Binding the nascent polypeptide-associated complex protein at this site poses two chemical problems. The edge of a β-sheet presents backbone groups that need hydrogen-bond partners, while a neighboring methionine-rich helix and the sheet's face present nonpolar side chains that need covering. The starting design, a 78-residue minibinder, meets the edge with strands and the nonpolar surface with two helices.

Target sequence: MFPANPNQLKKMMKQMGINMEEIAAEEVIIRTRSEELVFKNPTVTKIAAKGMETFQIVGSYEVIERKPPISEEDVKLIMEQAGVSEEVARKALEEANGDLAEALLKLQE

Starting binder: PPKTVPPQVVNVFKLPDGSWFITRFPAPDDDAEDDDEEDELIEALLEIARNGDDLTARMALPELVYILQRRKRRDDDQ

A model of the two together, with the target as the first chain:
């Protein structure tokens, strides 16, 4: 017998050890190395099952680009190895998204 | 200006090593096309959740929850 409505489905899932909790969130921010995903007033559900927790966020979001953090040690290394100024080294590293090897390759072209 | 992404379902899993795993897919229309097809999907997802390994079951649970909550919203609107 297949469940036909949400209350039956929810009951089946609970019997399987699946618990759900709705979280009243005004904002959710998912921050990765290269971007932020900003949800305003999304639907947020916490799902707990099999000793694990998962969060489901449903809604529209805005994508904001991030610049990766720049290591001052890497800037100095580029200055020394490529023979360039701090400004040039920093720009190369920023354009390479913090990738030291890529930044050095660009400067040797 | 920031890019606005149409409604998505985003699932965030915390892995045992403390890292995060994220999936994203477009949110289905509230005007679901065929409840019979969705019922077959629900049955398959429940089977995966009941009998699958932990990773496979983990992937099935968010879809089940989304379907449940969408149907609950439809019932509340009546």
């Amino acid at each position: 017998m297949f469940p036909a409505n949400p209350n039956q489905l929810k009951k089946m899932m609970k019997q399987m050890g699946i618990n759900m909790e709705e979280i009243a969130a005004e904002e959710v921010i998912i921050r990765t190395r290269s971007e932020e995903l900003v949800f305003k007033n999304p639907t947020v559900t916490k799902i707990a099952a099999k000793g694990m927790e998962t969060f489901q966020i449903v809604g529209s979001y805005e994508v904001i680009e991030r610049k990766p953090p720049i290591s001052e040690e890497d800037v100095k290394l580029i200055m020394e190895q490529a023979g360039v100024s701090e400004e040039v080294a920093r720009k190369a590293l920023e354009e390479a998204n913090g990738d030291l090897a890529e930044a050095l390759l660009k400067l040797q072209e | 200006p920031p890019k606005t992404v149409p409604p998505q379902v985003v699932n965030v899993f915390k892995l045992p090593d403390g890292s995060w795993f994220i999936t994203r897919f477009p949110a289905p229309d509230d005007d679901a096309e065929d409840d019979d097809e969705e019922d077959e999907l629900i049955e398959a997802l429940l089977e995966i959740a009941r009998n699958g390994d932990d990773l496979t079951a983990r992937m099935a649970l968010p879809e089940l929850v989304y379907i449940l909550q969408r149907r609950k919203r439809r019932d509340d609107d009546q």

All structures and effects below come from modelling and, though plausible, have not been checked by experiment. Each mutant is built on and compared with the reference, the best design up to that point. Substitutions are always in the binder, and target residues are identified as such.

## Mutant 1: V9I/L68G

V9, in strand 2, rests on target Q56 and V58. L68, in helix 2, lies against target P6, L9, K10 and M20. Predicted binding is about the same, and the reference stays.

I9 keeps the valine's partners. G68 only grazes target P6 and L9, and binder I42, A49 and A57 also lose contacts. The contacts do not explain why so much lost packing is tolerated.

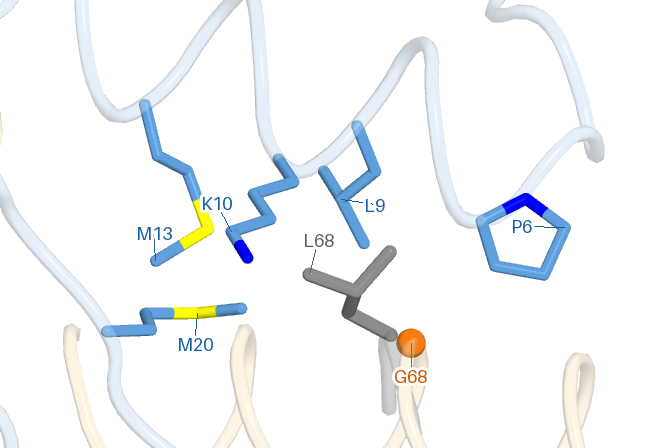
L68G beside target P6, L9, K10, M13 and M20, with the old side chain gray, the new one orange and the target's residues blue. These views use one predicted model apiece and draw its polar contacts as dashes; the discussion ignores those that don't recur across predictions.

## Mutant 2: I42L/Y66Q

I42, in helix 1, touches target F2 and L9, and Y66, in helix 2, covers target V58. The calculation has no clear preference, so neither substitution is kept.

L42 retains only target L9, and binder V65 loses target T45. Q66 lies against target Q56 and hydrogen-bonds to it, which may offset the lost nonpolar contact.

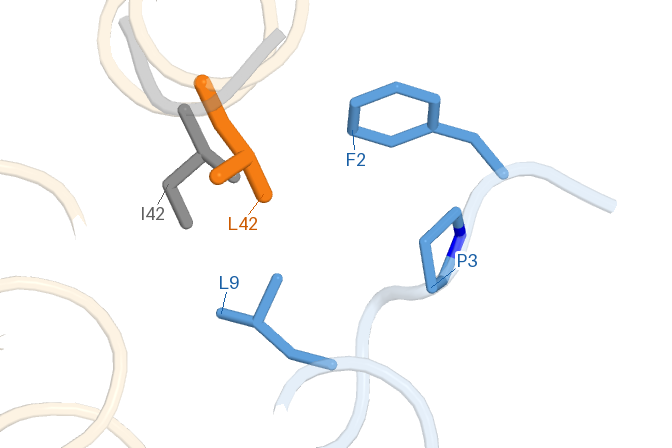
I42L with target F2, P3 and L9.

## Mutant 3: V5I/L68M

V5, in strand 1, pairs its backbone with target Y61 and packs against that residue. L68 meets target P6, L9, K10 and M20. The modelled interaction is essentially unchanged, and the reference stands.

I5 additionally reaches target V63, while M68 keeps the leucine's partners. Both substitutions conserve nonpolar character, which probably accounts for the tolerance.

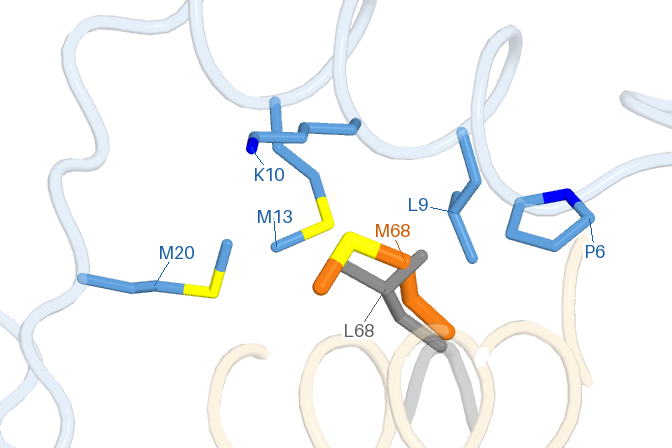
L68M among target P6, L9, K10, M13 and M20.

## Mutant 4: D39N/R71P

D39, in helix 1, contacts target F2, and R71, in helix 2, contacts target P6. This pair is expected to hurt and is discarded.

N39 merely brushes target P3 and A4, and P71 has no stable partner. Binder A49 and A57 lose target K50, although L64 and L68 gain packing on the target helix. Proline lacks the amide hydrogen that a helix uses, so it may distort helix 2, but its effect is not separated from that of D39N.

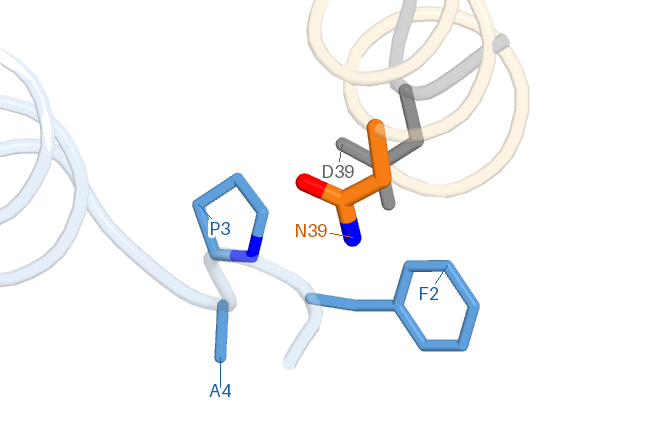
D39N near target F2, P3 and A4.

## Mutant 5: D39L/A49S

D39 touches target F2, while A49, also in helix 1, makes a backbone hydrogen bond to target K50. Predicted binding is comparable, and the reference is retained.

L39 still meets target F2, suggesting that this contact needs no charge. S49 has only glancing contact with target M16 and K50, and binder A57 loses target K50. Possibly in compensation, binder F13 gains target M52 and R71 hydrogen-bonds to the backbone of target A4.

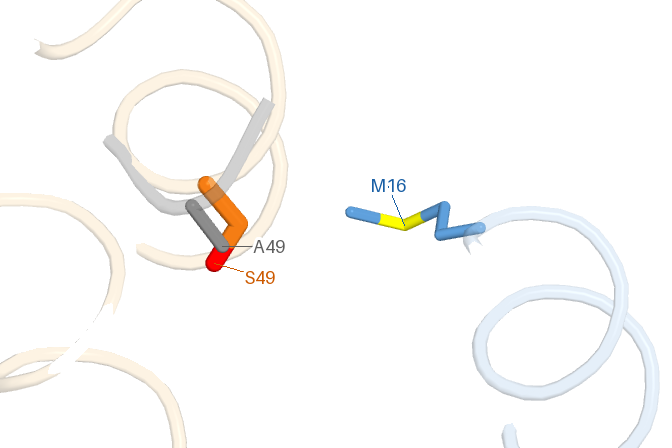
A49S beside target M16.

## Mutant 6: F13G/I22L

F13, in strand 2, lies on target T54, and I22, in strand 3, is just within reach of target I30. The pair is expected neither to help nor to hurt and is not adopted.

G13 gives up the aromatic packing, whereas L22 settles against target I30. Binder Y66 gains a backbone hydrogen bond to target Q56, and R71 loses target P6. These gains and losses may cancel.

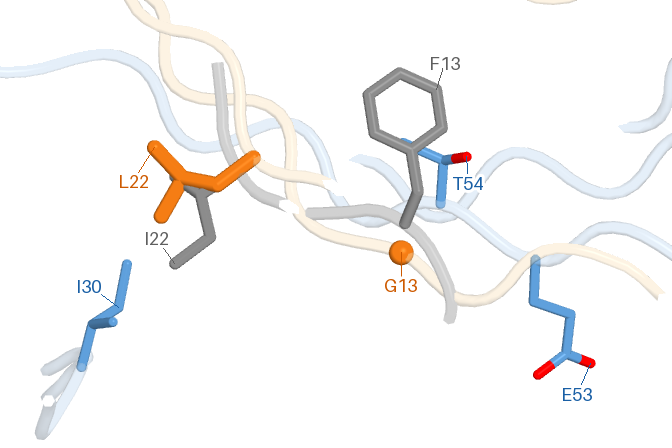
F13G and I22L with target I30, E53 and T54.

## Mutant 7: V12I/R50W

V12, in strand 2, pairs with the backbone of target F55. R50, in helix 1, skims target M16 and K50. The modelled interaction holds roughly level, leaving the reference in place.

I12 preserves the pairing and adds target I57, and W50 rests on target M16. Extra nonpolar contact at these positions appears insufficient for a gain.

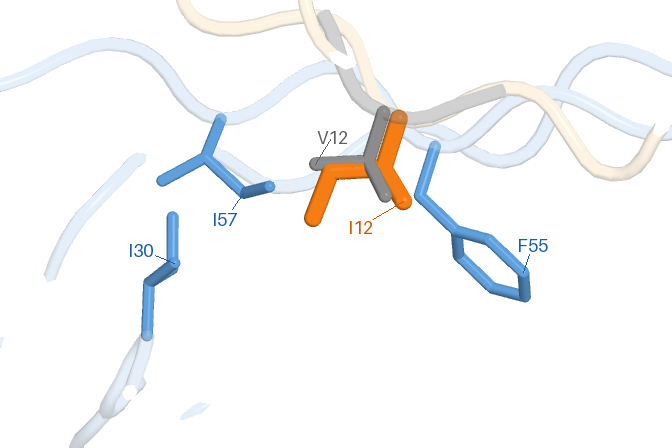
V12I with target I30, F55 and I57.

## Mutant 8: K3L/Y66T

K3, in strand 1, pairs with the backbone of target V63, and Y66 covers target V58. The mutant is predicted to bind about as tightly as the reference and is set aside.

L3 keeps the pairing, which does not involve the side chain. T66 hydrogen-bonds to target Q56, as glutamine did, so position 66 seems to accept either aromatic packing or a polar contact.

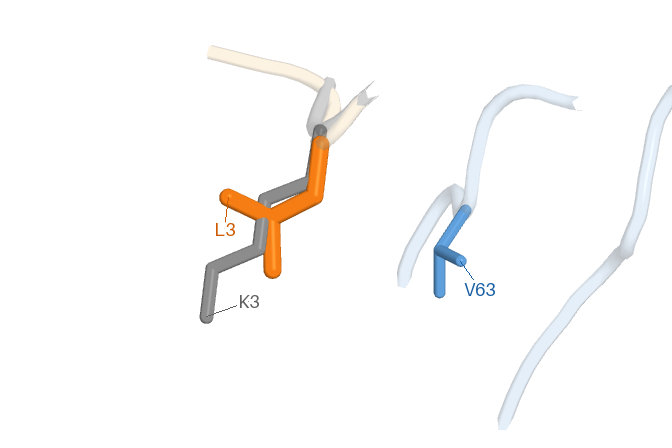
K3L opposite target V63.

## Mutant 9: R24Y/R71I

R24, in strand 3, forms a salt bridge with target E35 and a hydrogen bond with target Y61. R71 touches target P6. Predicted binding is far weaker, and the mutant is rejected.

The model finds no reliable binding arrangement, so new contacts cannot be assigned. Tyrosine cannot replace the charge that pairs with target E35, which is a plausible cause. However, both mutants that replace R71 fare worse, and that substitution may contribute.

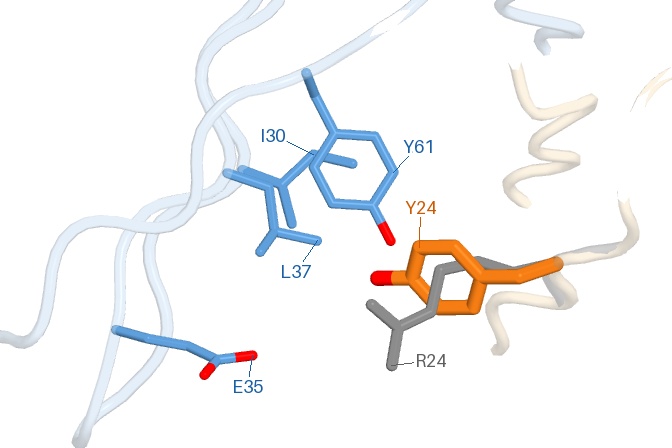
R24Y with target I30, E35, L37 and Y61.

## Mutant 10: L61A/P62N

In helix 2, L61 sits against target I18 and I47, and P62 makes a backbone hydrogen bond to target Q56. The modelled interaction gets stronger, and this mutant becomes the reference.

A61 retains target I18. N62 takes over target I47, keeps the bond to Q56 and adds one to target T54. Binder R58 gains target A49 and K50, and Q69 gains target M20, although binder A49 loses its hydrogen bond and R71 its packing. A smaller side chain and the removal of a helical proline may together let the helix seat better on the sheet.

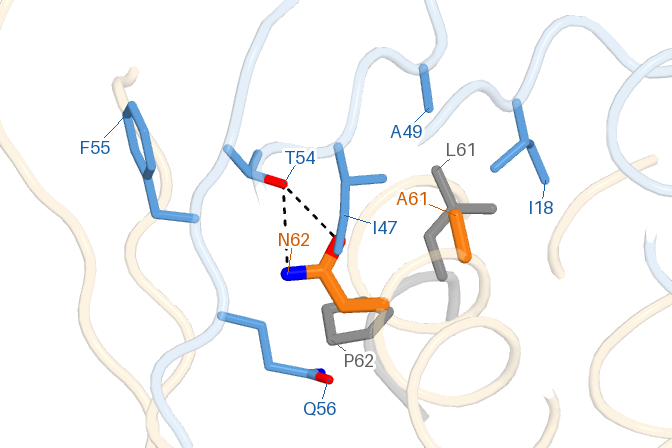
L61A and P62N with target I18, I47, A49, T54, F55 and Q56.

## Mutant 11: A49Q/V65M

A49 now only grazes target M16, I18 and K50. V65, in helix 2, nestles among target M20, T45 and I47. The calculation disfavors the pair, and the reference is unchanged.

Q49 lies on target M16 and I18 and makes a backbone hydrogen bond to target K50, while M65 adds target M13. Binder R58 trades target K50 for T54, and both L68 and Q69 lose target M20. The larger side chains may gain their own contacts by displacing those of helix 2.

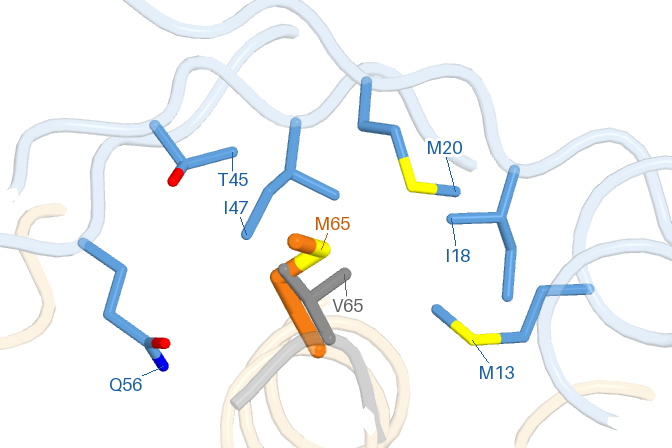
V65M among target M13, I18, M20, T45, I47 and Q56.

## Mutant 12: Q8S/N62G

Q8, in strand 2, pairs with the backbone of target G59 and leans on target Y61. N62 contacts target I47, T54 and Q56. This mutant is predicted to bind more tightly, so both substitutions enter the reference.

S8 keeps the glutamine's contacts, and G62 retains only the backbone hydrogen bond to target Q56. Binder R58 now hydrogen-bonds to target T54 and the backbone of target E53, perhaps using space the asparagine vacates. R24 regains its salt bridge with target E35 while losing the bond to target Y61. Neither substitution can be credited alone.

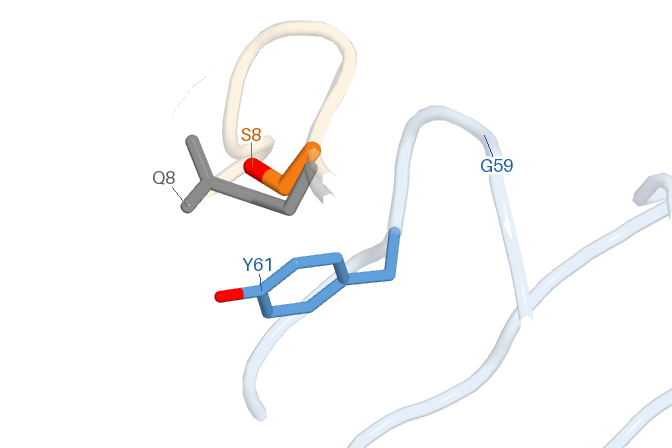
Q8S beside target G59 and Y61.

## Mutant 13: S8Q/V65I

S8 meets target G59 and Y61, and V65 meets target M20, T45 and I47. Predicted binding is weaker, so the reference keeps serine and valine.

Q8 has the same partners as serine, I65 adds target M13, and R24 recovers its bond to target Y61. These contacts do not explain the decline. Both enlargements of V65 occur in disfavored mutants, which suggests limited room, but the return to glutamine could also be responsible.

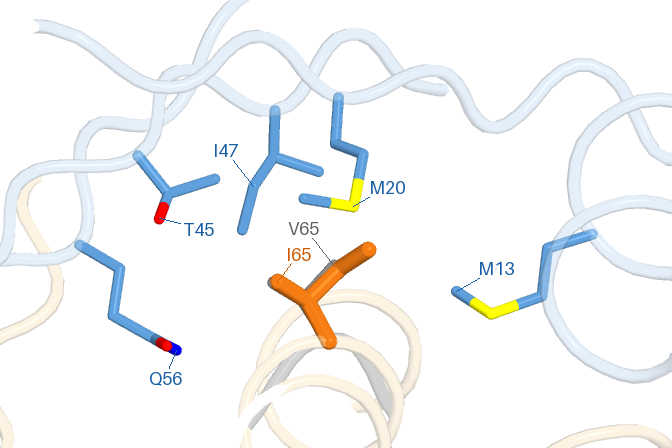
V65I among target M13, M20, T45, I47 and Q56.

## Mutant 14: K3R/P7E

K3 pairs with target V63, and P7, in the loop after strand 1, lightly touches target G59 and S60. The calculation finds little difference, and neither substitution is carried forward.

R3 adds side-chain contact with target V63, and E7 lies against target V58 and G59, but binder P2 loses target E62. With the strand pairing preserved, these peripheral changes probably matter little.

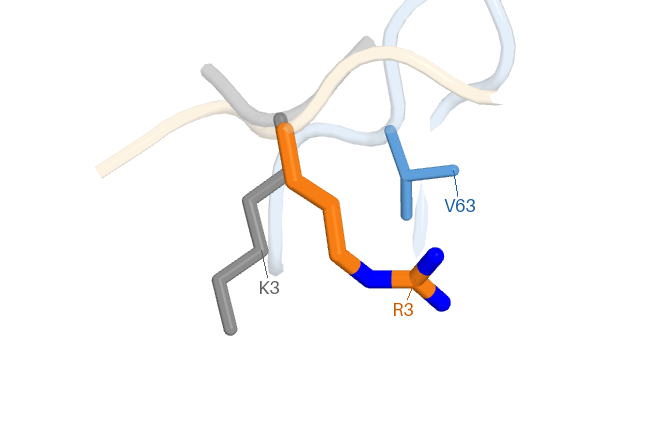
K3R opposite target V63.

## Mutant 15: K3R/L46F

K3 pairs with target V63, while L46, in helix 1, touches only target M16 in this reference. Predicted binding remains similar, and the reference holds.

R3 again packs against target V63. F46 spreads across target L9, M12, M13 and M16, and binder L68 gains target M13. An aromatic ring is chemically suited to flexible, polarizable methionines, yet the broader contact brings no clear benefit here.

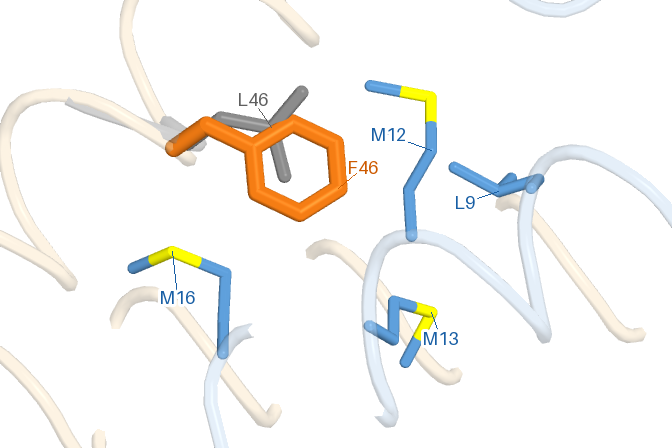
L46F against target L9, M12, M13 and M16.

## Mutant 16: E43A/L46F

In helix 1, E43 makes marginal contact with target F2, and L46 rests on target M16. The modelled interaction is neither clearly stronger nor weaker, so the pair is dropped.

A43 has no persistent partner. F46 covers the same patch as before, and L68 again reaches target M13. The slight contact lost at position 43 does not readily explain why this packing goes unrewarded.

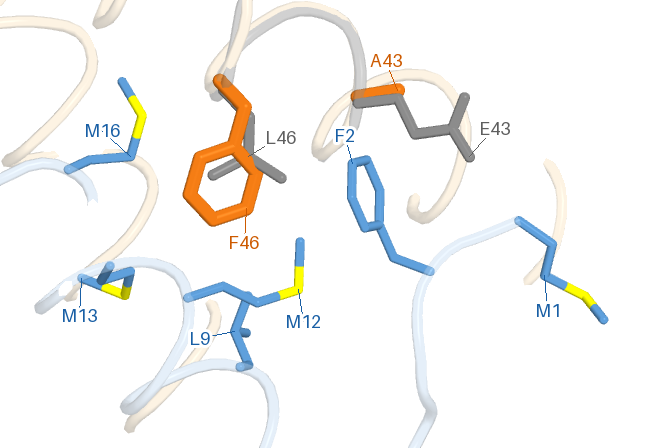
E43A and L46F with target M1, F2, L9, M12, M13 and M16.

## Mutant 17: P1S/L46F

P1, at the binder's N terminus, has no lasting target contact, and L46 touches target M16. The pair is expected to help and becomes the reference.

S1 likewise stays clear of the target, while F46 covers target L9, M12, M13 and M16. The ring is the only new side chain at the interface, but it gives no clear gain with K3R or E43A. The contacts do not explain why this combination differs.

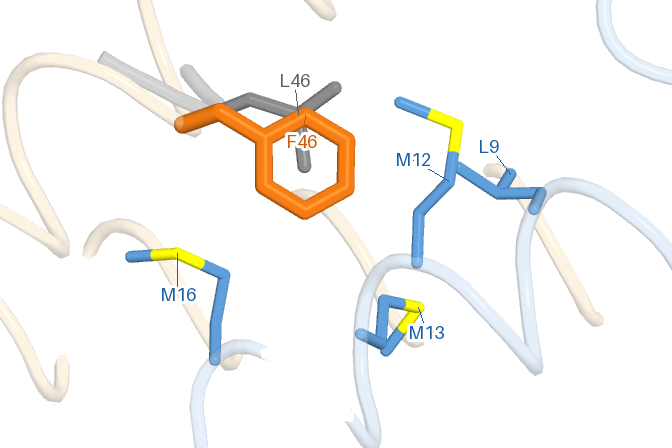
L46F beside target L9, M12, M13 and M16.

## The final design and the target's preferences

The best design is mutant 17, which carries P1S/Q8S/L46F/L61A/P62G relative to the start. It is predicted to bind far more tightly than the starting design, and its interface is modelled with confidence.

Final binder: SPKTVPPSVVNVFKLPDGSWFITRFPAPDDDAEDDDEEDELIEALFEIARNGDDLTARMAAGELVYILQRRKRRDDDQ

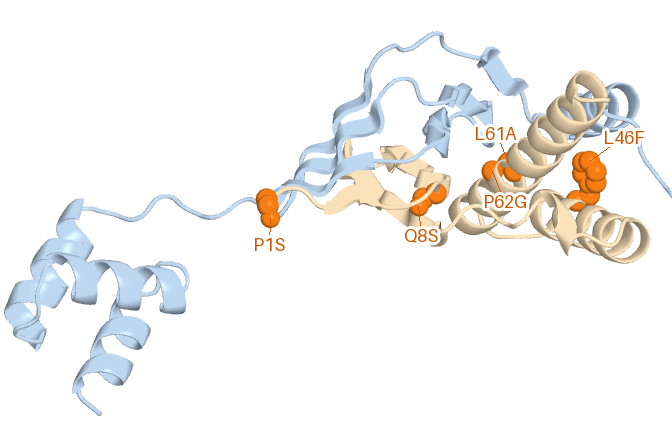
The final complex, with the target pale blue, the binder pale orange and the side chains that differ from the start as orange spheres.

The predictions favor extended pairing along the target's sheet edge, where binder K3, V5, S8, V10, V12 and K14 bond to the backbone of target V63, Y61, G59, I57, F55 and E53, respectively. Side chains there have some latitude: position 3 accepts leucine or arginine, and positions 5, 9 and 12 accept isoleucine.

Against the sheet's face, the favored designs have small residues at binder positions 61 and 62, valine at 65, and an arginine at 58 that reaches target E53 and T54. Nonpolar F46, L64 and L68 cover the target's methionine-rich helix, although position 68 is tolerant and the benefit of F46 depends on context. Positive charge at binder position 24 complements target E35.

The calculation disfavors combinations that enlarge V65, put proline at position 71, or replace R24 and R71 together, though none of these substitutions is tested alone. Overall, it favors intact strand pairing and a closely seated helix 2 over simply adding side-chain bulk.